# Reading an antibody interface on a DUF2195 domain protein, one mutation at a time

The residue to notice first on this target was a histidine, the only one in the patch considered here. Its ring could stack against another ring and also hydrogen bond. Around it lay a strand-rich surface with greasy side chains, several amides, a few charges and a loop of small residues. The target was a DUF2195 domain-containing protein from Advenella, and the sequence may be one domain of it.

Target sequence: MKKSIICPIMLLALVHGQALAHNVSLNIHNTLSACVAIYIRDTSIHANMLLANTVFQLRKPIGECGCRSALVSYDSVTIVNTAPQVLQNGLIGISKSGNKTLALASEQALVTDRQIQLQFRCAPAL

The binder was an antibody Fv, a heavy and a light variable domain.

Starting binder: VH: EVQLQQSGPELVKPGASVKISCKASGYIFLFYYINWVKQSHGKNLEWIGLIYPLDGSTRYNQKFKGKATLTVDKSSRTAYMELLSLTSEDSAVYYCARLFTNSEQFHVWGAGTTVTVSS VL: DIQMTQTTSSLSASLGDRVTISCRASQDIFGDVHWYQQKPDGTVNLLIFYADNLQSGVPSRFSGSGSGTDYSLTISNLEQEDIATYFCQQNLNNIATFGGGTKLEIK

Predicted structure:
């Protein structure tokens, strides 16, 4: 189904980090930006899951940003009734630059007409 | 409509403190940093710091540590900056802003709060 | 700290001219530079984000370029409304730094 409510402003911003994603507003909260640049190349729906094709450009080892390992934690978060709700989370290894596909939501319906923040931080020490 | 509404101008005496506010509307307050910026004499912009409303974490420009304190009230979607031990060098226009940090569709600056420190 | 330097503090040009405003970072910022326009009334607007992306609603006569430590804002076909001060800003590691600003006057 093609959504007619995609505005030019949202499309321009999403084209920089997303391609052709329907009615999904997505931004990144990256606490490691001095060590790794993180971009959304595009988003896609696969088996009713929302995925993000994400580029990681390592500038220096993430230990120099306070991480205790080469693991980064991500959360896909939305706001429901003024409270944050985690849609997906995971750990990813960042020892070199590369691309990774991240799950943002297990069902497309969970993100319809919602804003999503994709949050990146050092993995917990344990 | 995305807006940052700042409190009105302040005329204060040296040595006093002032707390200025920045009320957000039209977007998800919890998701975005609120930055504070000082502009002296209509010229240089100096970044004071930021606060992340979701968890209350802050970062400060070293120059402003001990001078500025940033807080939020999640329920009223309002950010605050308190300036301490005011001197004439603190007279400036202070902005709250969402600075562009990635491919966000929106940026927004408040209209500014003029603080005048005068004996 | 990363310092951002705009060597030209003021610039005078004629309507219809093409001007370029430069900004240099003290270290590689990987294109993490944004350009703001501050009108004489104090209103601040984003023009360019991530070095070369035009913000929605900004006229196409504005463009950005650069890489590494050297970045620029170009304004083609100057109009009266372009009278403003232009700032570059980096936000690497969530620590913002502004250039000193370039005041544009139209003669």
């Amino acid at each position: 189904m093609k959504k007619s409510i995609i505005c030019p402003i949202m499309l321009l911003a999403l084209v920089h980090g997303q391609a052709l994603a329907h009615n999904v507003s997505l931004n990144i909260h990256n606490t490691l930006s001095a060590c790794v640049a993180i971009y959304i190349r595009d988003t896609s729906i696969h088996a009713n899951m929302l995925l993000a094709n994400t580029v990681f450009q390592l500038r220096k080892p993430i230990g120099e940003c306070g991480c205790r390992s080469a693991l980064v934690s991500y959360d896909s978060v939305t706001i429901v009734n003024t409270a944050p709700q985690v849609l997906q989370n995971g750990l990813i290894g960042i020892s070199k630059s590369g691309n990774k596909t991240l799950a943002l939501a297990s069902e497309q319906a969970l993100v319809t007409d919602r804003q999503i923040q994709l949050q990146f931080r050092c993995a917990p020490a344990l | 409509e995305v807006q940052l509404q700042q409190s009105g101008p302040e005329l204060v005496k040296p040595g006093a403190s002032v707390k200025i506010s920045c009320k957000a509307s039209g977007y998800i307050f919890l998701f975005y940093y609120i930055n504070w910026v000082k502009q002296s004499h209509g010229k240089n912009l100096e970044w004071i710091g930021l606060i992340y409303p979701l968890d209350g974490s802050t970062r400060y420009n070293q120059k402003f540590k001990g001078k500025a304190t940033l807080t939020v009230d999640k329920s009223s979607r309002t950010a605050y900056m308190e300036l301490l031990s005011l001197t004439s060098e603190d007279s400036a226009v202070y902005y709250c802003a969402r600075l562009f940090t990635n491919s966000e569709q929106f940026h927004v600056w408040g209209a500014g709060t003029t603080v005048t420190v005068s004996s | 700290d990363i310092q951002m330097t705009q060597t030209t503090s003021s610039l005078s040009a004629s309507l219809g001219d093409r001007v370029t405003i430069s900004c240099r970072a003290s270290q590689d910022i990987f294109g993490d530079v944004h350009w703001y326009q501050q009108k004489p009334d104090g209103t601040v607007n984003l023009l360019i984000f991530y070095a070369d992306n035009l913000q929605s609603g900004v006229p196409s006569r504005f463009s950005g370029s650069g890489s590494g430590t050297d970045y620029s804002l170009t304004i083609s076909n100057l109009e009266q409304e372009d009278i403003a001060t232009y700032f570059c800003q980096q936000n690497l590691n969530n620590i913002a730094t502004f250039g000193g600003g370039t005041k544009l006057e139209i003669k």

The histidine was H29. Beside it in strands lay N27, I28 and N30; other strands supplied D75, V77, T78, I79, Q115, I116, Q117, Q119 and R121. The loop ran through L32, S33 and A34, with R59 in another loop. Binder residues carry the prefix H: or L:, target residues carry none, and numbering is sequential along each chain.

Structures and outcomes alike were computed, never measured in a laboratory. Each round mutated the best design so far, called the parent. Try to guess each result before reading on.

## 1. H:S103T

The mutation whose predicted consequences for binding came first was H:S103T: binding worsened, and the parent stayed as it was. Position 103 sat in CDR-H3, the heavy chain's third loop. Threonine kept serine's hydroxyl and added a methyl group, a modest gain in bulk. Neither the parent nor the variant had a trustworthy modelled placement on the target, so contacts could not explain the loss.

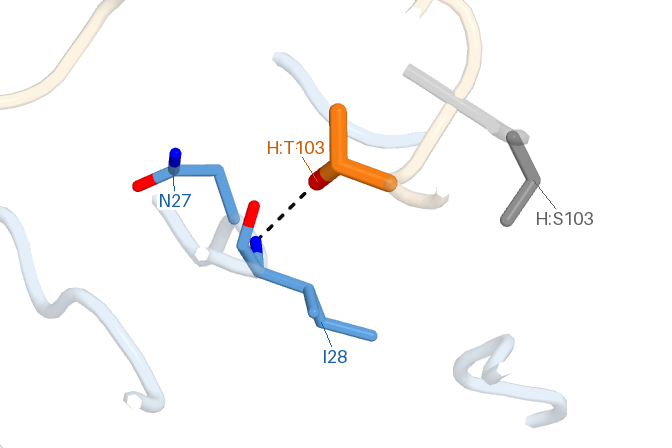
Close-up of H:S103T near target residues N27 and I28, with the old binder laid onto the new pose; the old side chain is gray, the new one orange and the target blue. Each close-up shows one of several predicted models, with close polar atoms joined by dashes; a bond that most other predictions lack is treated as absent in the text.

## 2. H:F31P with L:S56G

For the variant joining H:F31P and L:S56G, predicted target affinity versus the parent was lower. The parent was kept. H:F31 lay in CDR-H1 and L:S56 in CDR-L2. The first mutation replaced a large aromatic side chain with a compact, rigid proline; the second removed a small polar side chain altogether. Again neither model gave a reliable interface to read, and with two changes made together, the loss could not be assigned to either.

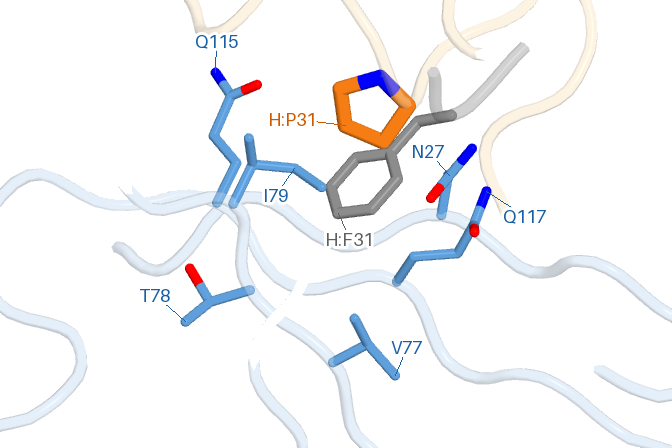
Close-up of H:F31P, with target residues N27, V77, T78, I79, Q115 and Q117.

## 3. H:T101N

The modelled interaction made by the H:T101N variant gained strength over the parent, by a wide margin, and this variant became the new parent. Position 101 was in CDR-H3. The mutation exchanged threonine's hydroxyl and methyl for an amide.

The design now had a readable predicted interface, yet H:N101 itself held no lasting contact with the target. The benefit may have been indirect, perhaps through the loop's own shape, but the contacts did not show how.

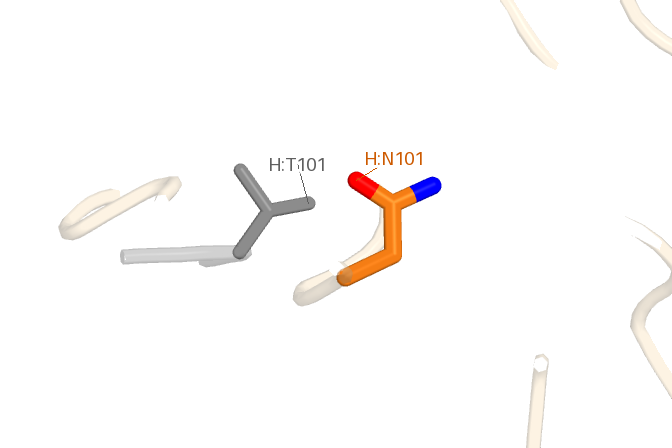
Close-up of H:T101N, with no target residue close enough to be drawn.

## 4. H:N102G

The next variant was H:N102G; expected outcome: a binder much looser than the parent. It was not carried forward. In the parent, H:N102, also in CDR-H3, made only slight contact with target residues N30 and S33. Glycine removed the side chain, and no dependable placement remained. So large a predicted loss from so light a contact suggested that the residue mattered partly to the loop itself, since glycine makes a backbone more flexible.

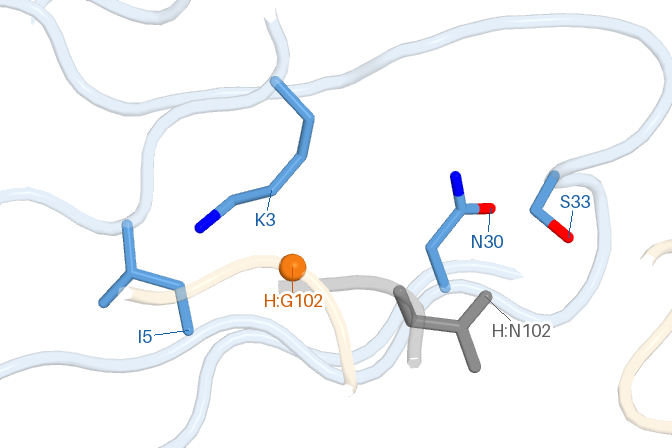
Close-up of H:N102G, laid onto the earlier design's pose, with target residues K3, I5, N30 and S33.

## 5. H:Y32I

Within the binder, the H:Y32I change was predicted to decrease affinity for the target sharply, and the parent stood. H:Y32, in CDR-H1, had hydrogen bonded to N27 and rested against it. Isoleucine was greasy but had no group able to hydrogen bond through its side chain. Losing that polar partner for an asparagine probably contributed to the loss; the variant had no interface that could be read with confidence.

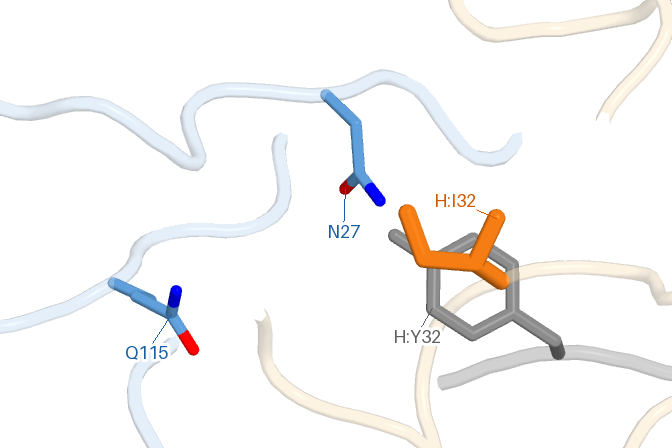
Close-up of H:Y32I, with target residues N27 and Q115.

## 6. H:Q105W

Here the mutation was H:Q105W, and its predicted consequence was much worse binding. The parent was retained. H:Q105, toward the end of CDR-H3, had only grazed P8 of the target. Tryptophan was far bulkier and less polar than glutamine, and may simply have been hard to fit. That remained a guess, because the parent's faint contact did not account for the size of the drop and the variant's own placement was unreliable.

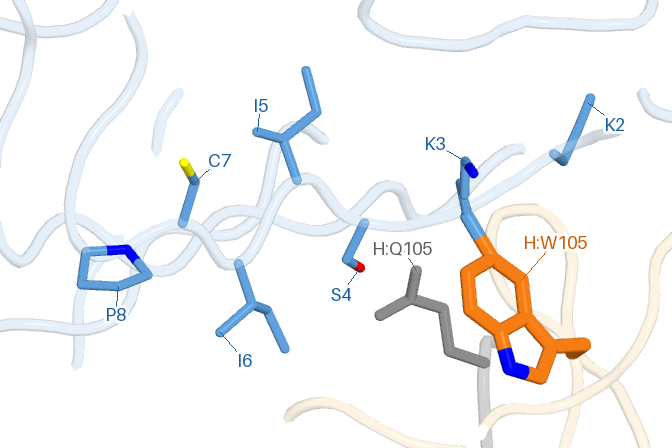
Close-up of H:Q105W, with target residues K2, K3, S4, I5, I6, C7 and P8.

## 7. L:F30Y

For variant L:F30Y, predicted target affinity versus the parent was far lower, so it was set aside. L:F30, in CDR-L1, had lain against the target's R59. Tyrosine kept the aromatic ring and added only a hydroxyl. The ring alone was therefore not enough; the added polar group was perhaps poorly accommodated. No trusted pose survived to show where it went.

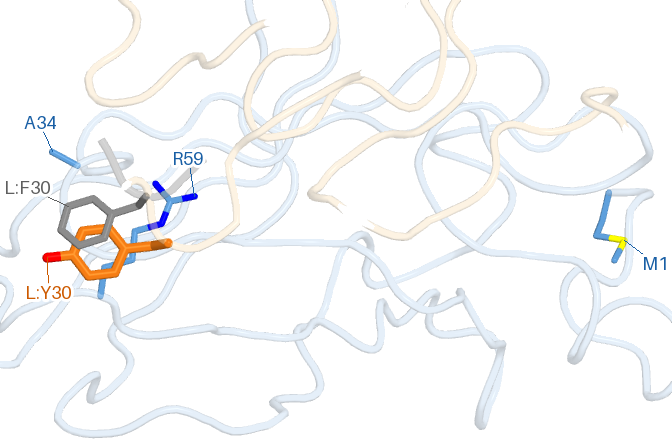
Close-up of L:F30Y, with target residues M1, A34 and R59.

## 8. H:Y32I with L:N93R

The modelled interaction made by the variant pairing H:Y32I with L:N93R lost a great deal of strength against the parent, which was kept. H:Y32 again gave up its hydrogen bond and contact with N27. L:N93, in CDR-L3, had hydrogen bonded through its backbone to S33 and through its side chain to the backbone of A34, and had also touched A34. Arginine put a long, charged chain where a short, neutral amide had been.

H:Y32I had already failed by a similarly wide margin alone, so this round did not isolate what L:N93R did.

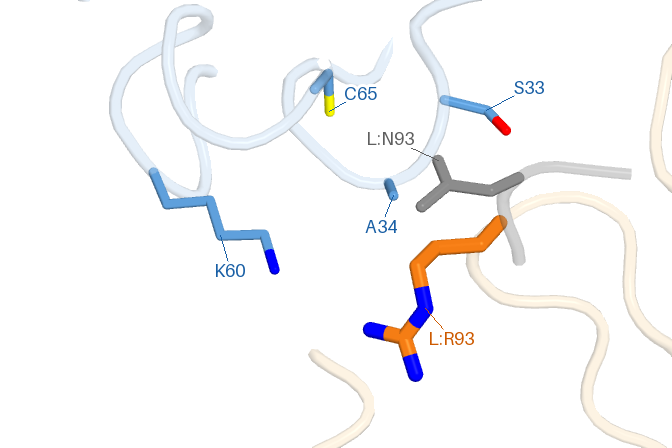
Close-up of L:N93R, with target residues S33, A34, K60 and C65.

## 9. H:F31T with H:Q105M

The variant was H:F31T plus H:Q105M; expected outcome: a binder much looser than the parent. The parent went on unchanged. H:F31 had covered a broad strip of target, touching V77, T78, I79, Q115, I116 and Q117, with a backbone hydrogen bond to Q117. Threonine was much smaller and could not have covered the same surface, a plausible source of loss. H:Q105, by contrast, had only brushed P8. The two changes were made together, though, so neither could be blamed with certainty.

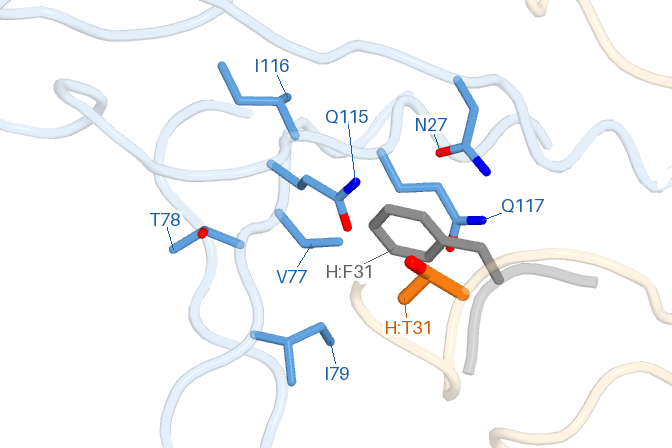
Close-up of H:F31T, with target residues N27, V77, T78, I79, Q115, I116 and Q117.

## 10. H:Y52R

Within the binder, the H:Y52R change was predicted to decrease affinity for the target by a large amount, and it was dropped. H:Y52, in CDR-H2, had lain against H29 and hydrogen bonded to Q117 and Q119. Arginine could still hydrogen bond, but it brought a positive charge to a patch that already held R121. Repulsion between like charges was a reasonable inference, though the variant gave no reliable pose to confirm it.

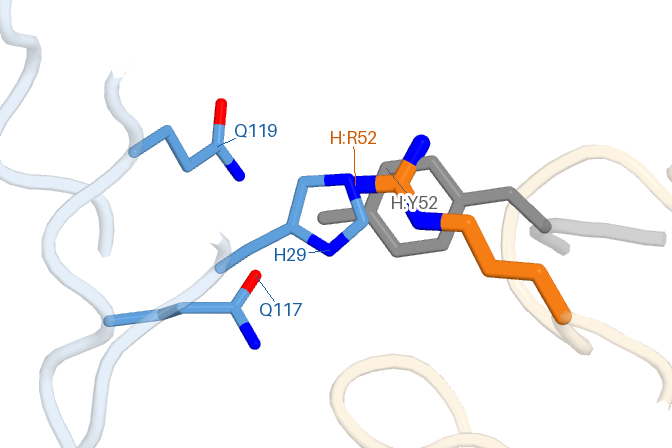
Close-up of H:Y52R, with target residues H29, Q117 and Q119.

## 11. H:S57E

The mutation reported here was H:S57E, and predicted binding improved plainly. It became the new parent. Neither the old serine nor the new glutamate, in CDR-H2, held a lasting contact with the target. The whole pose shifted, however, and H:S103 gained a side-chain hydrogen bond to the backbone of I28. A negative charge may have suited a patch containing R121, but no direct contact between the two was seen at this stage.

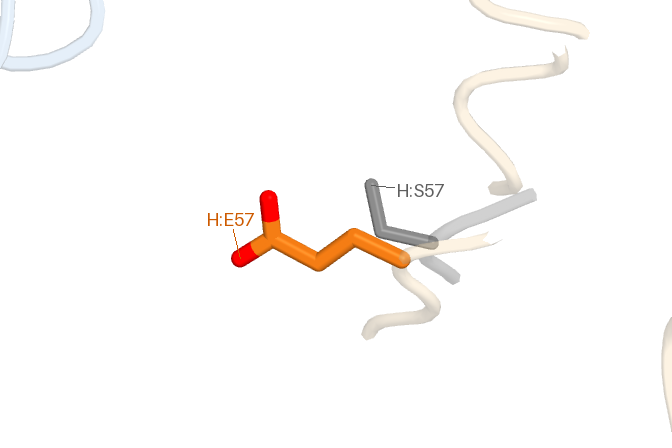
Close-up of H:S57E, with no target residue close enough to be drawn.

## 12. L:F30I

For variant L:F30I, predicted target affinity versus the parent was far lower, and the parent remained. L:F30 had still been resting on R59. Isoleucine stayed greasy but lost the flat aromatic ring, which can sit favorably against arginine's positive charge. Taken with the earlier tyrosine result, this suggested that the position needed both the ring and its plain, nonpolar edge. Once more the model offered no trustworthy interface for the variant.

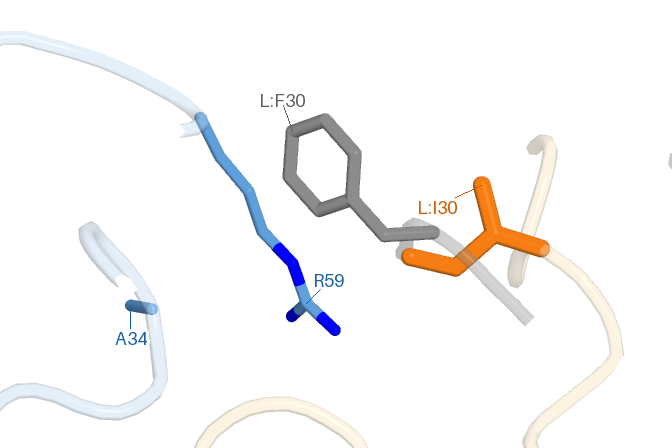
Close-up of L:F30I, with target residues A34 and R59.

## 13. H:Y52D with H:D55Y

The modelled interaction made by the variant joining H:Y52D and H:D55Y gained strength over the parent by a large margin, and the pair was carried forward. Both positions lay in CDR-H2. H:Y52 had touched H29 and hydrogen bonded to Q117 and Q119; H:D52 kept only a hydrogen bond to Q119. H:D55 had made no lasting contact, whereas H:Y55 hydrogen bonded to D75 and lay against Q119 and R121.

The pose also moved. H:F31 exchanged its backbone hydrogen bond to Q117 for one to N27 and gained contact with I116, while H:L54 reached V77. The side-chain hydrogen bond from L:N94 to the backbone of N30 was lost. Tyrosine's new contacts probably helped, but the two mutations were never separated, so the credit belonged to the pair.

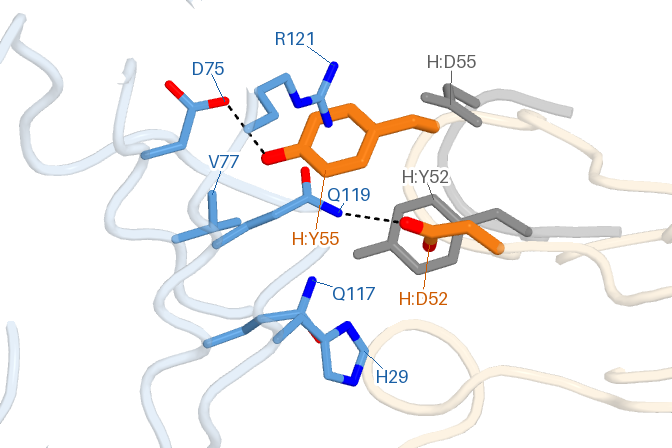
Close-up of H:Y52D and H:D55Y, with target residues H29, D75, V77, Q117, Q119 and R121.

## 14. H:S103T

The variant was H:S103T, now on a new parent; expected outcome: a binder on par with that parent, which was kept. H:S103 had held no lasting contact in this pose. H:T103 hydrogen bonded to N27 and to the backbone of I28, and touched I28 as well. These additions brought no clear predicted gain. The contacts did not say why; some offsetting cost was possible. More contacts did not automatically mean a better prediction.

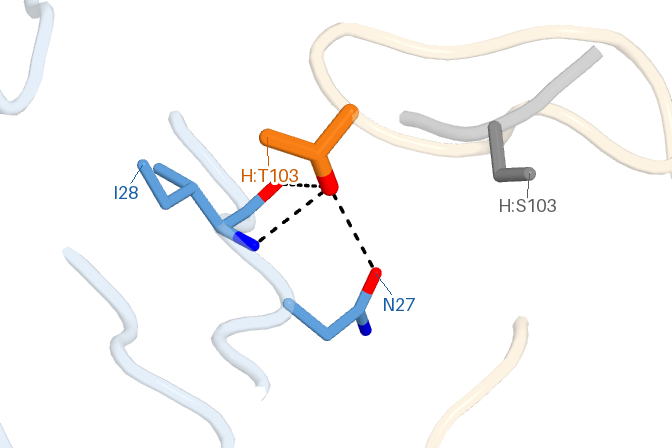
Close-up of H:S103T near target residues N27 and I28, with the old binder laid onto the new pose.

## 15. L:F30Y with L:N93D

Within the binder, the combined L:F30Y and L:N93D change was predicted to decrease affinity for the target greatly, and the parent was retained. L:F30 had rested on R59. L:N93 had touched L32 and A34, hydrogen bonded through its backbone to S33, and reached the backbone of S33 and A34 with its side chain. Aspartate was close to asparagine in size but carried a negative charge, which may have suited this loop less well. L:F30Y had already lost heavily alone on an earlier parent, so the share due to L:N93D stayed unknown.

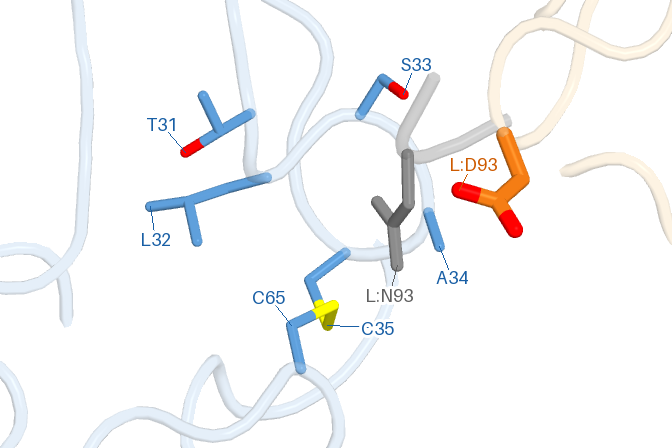
Close-up of L:N93D, with target residues T31, L32, S33, A34, C35 and C65.

## The best design

The overall best was the design from round 13, carrying H:T101N, H:S57E, H:Y52D and H:D55Y. It was predicted to be far better than the start, with a confidently modelled interface.

Final binder: VH: EVQLQQSGPELVKPGASVKISCKASGYIFLFYYINWVKQSHGKNLEWIGLIDPLYGETRYNQKFKGKATLTVDKSSRTAYMELLSLTSEDSAVYYCARLFNNSEQFHVWGAGTTVTVSS VL: DIQMTQTTSSLSASLGDRVTISCRASQDIFGDVHWYQQKPDGTVNLLIFYADNLQSGVPSRFSGSGSGTDYSLTISNLEQEDIATYFCQQNLNNIATFGGGTKLEIK

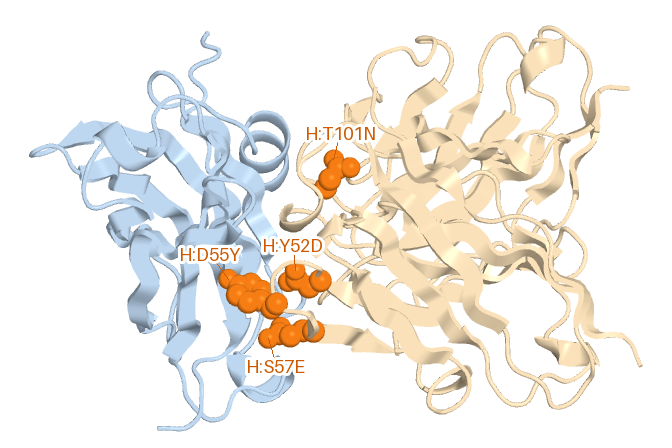
The whole final complex, with the target pale blue, the binder pale orange and the side chains that differ from the start shown as orange spheres.

## What this target wanted from a binder

The predictions favored a greasy, aromatic CDR-H1. H:F31 covered the strip from V77 to I79 and from Q115 to Q117, and H:I28 and H:L30 added contacts around I79. Proline and threonine at H:31 both came with losses, though each had a partner mutation. H:Y32 needed to remain both aromatic and polar to serve N27 and Q115; isoleucine lost heavily, even alone. H:Y33, against H29, was never tested.

In CDR-H2 the predictions favored aspartate at 52 together with tyrosine at 55, reaching Q119, D75 and R121, and disfavored arginine at 52. Glutamate at 57 formed a salt bridge with R121 in the final model, making a negative charge there a sensible choice.

On the light chain, L:F30 was best left as phenylalanine against R59, since both tyrosine and isoleucine lost heavily. L:N93 was best kept as a small, neutral amide against the S33 and A34 loop, with doubt, because its charged replacements were tried only beside other harmful mutations.

CDR-H3 mattered more than its contacts suggested. Asparagine was favored at 101, glycine was disfavored at 102 and tryptophan at 105, and threonine at 103 offered no predicted advantage. The broad advice was to keep the aromatic anchors, match charge to charge around R121, and avoid extra bulk or flexibility in a loop that already worked.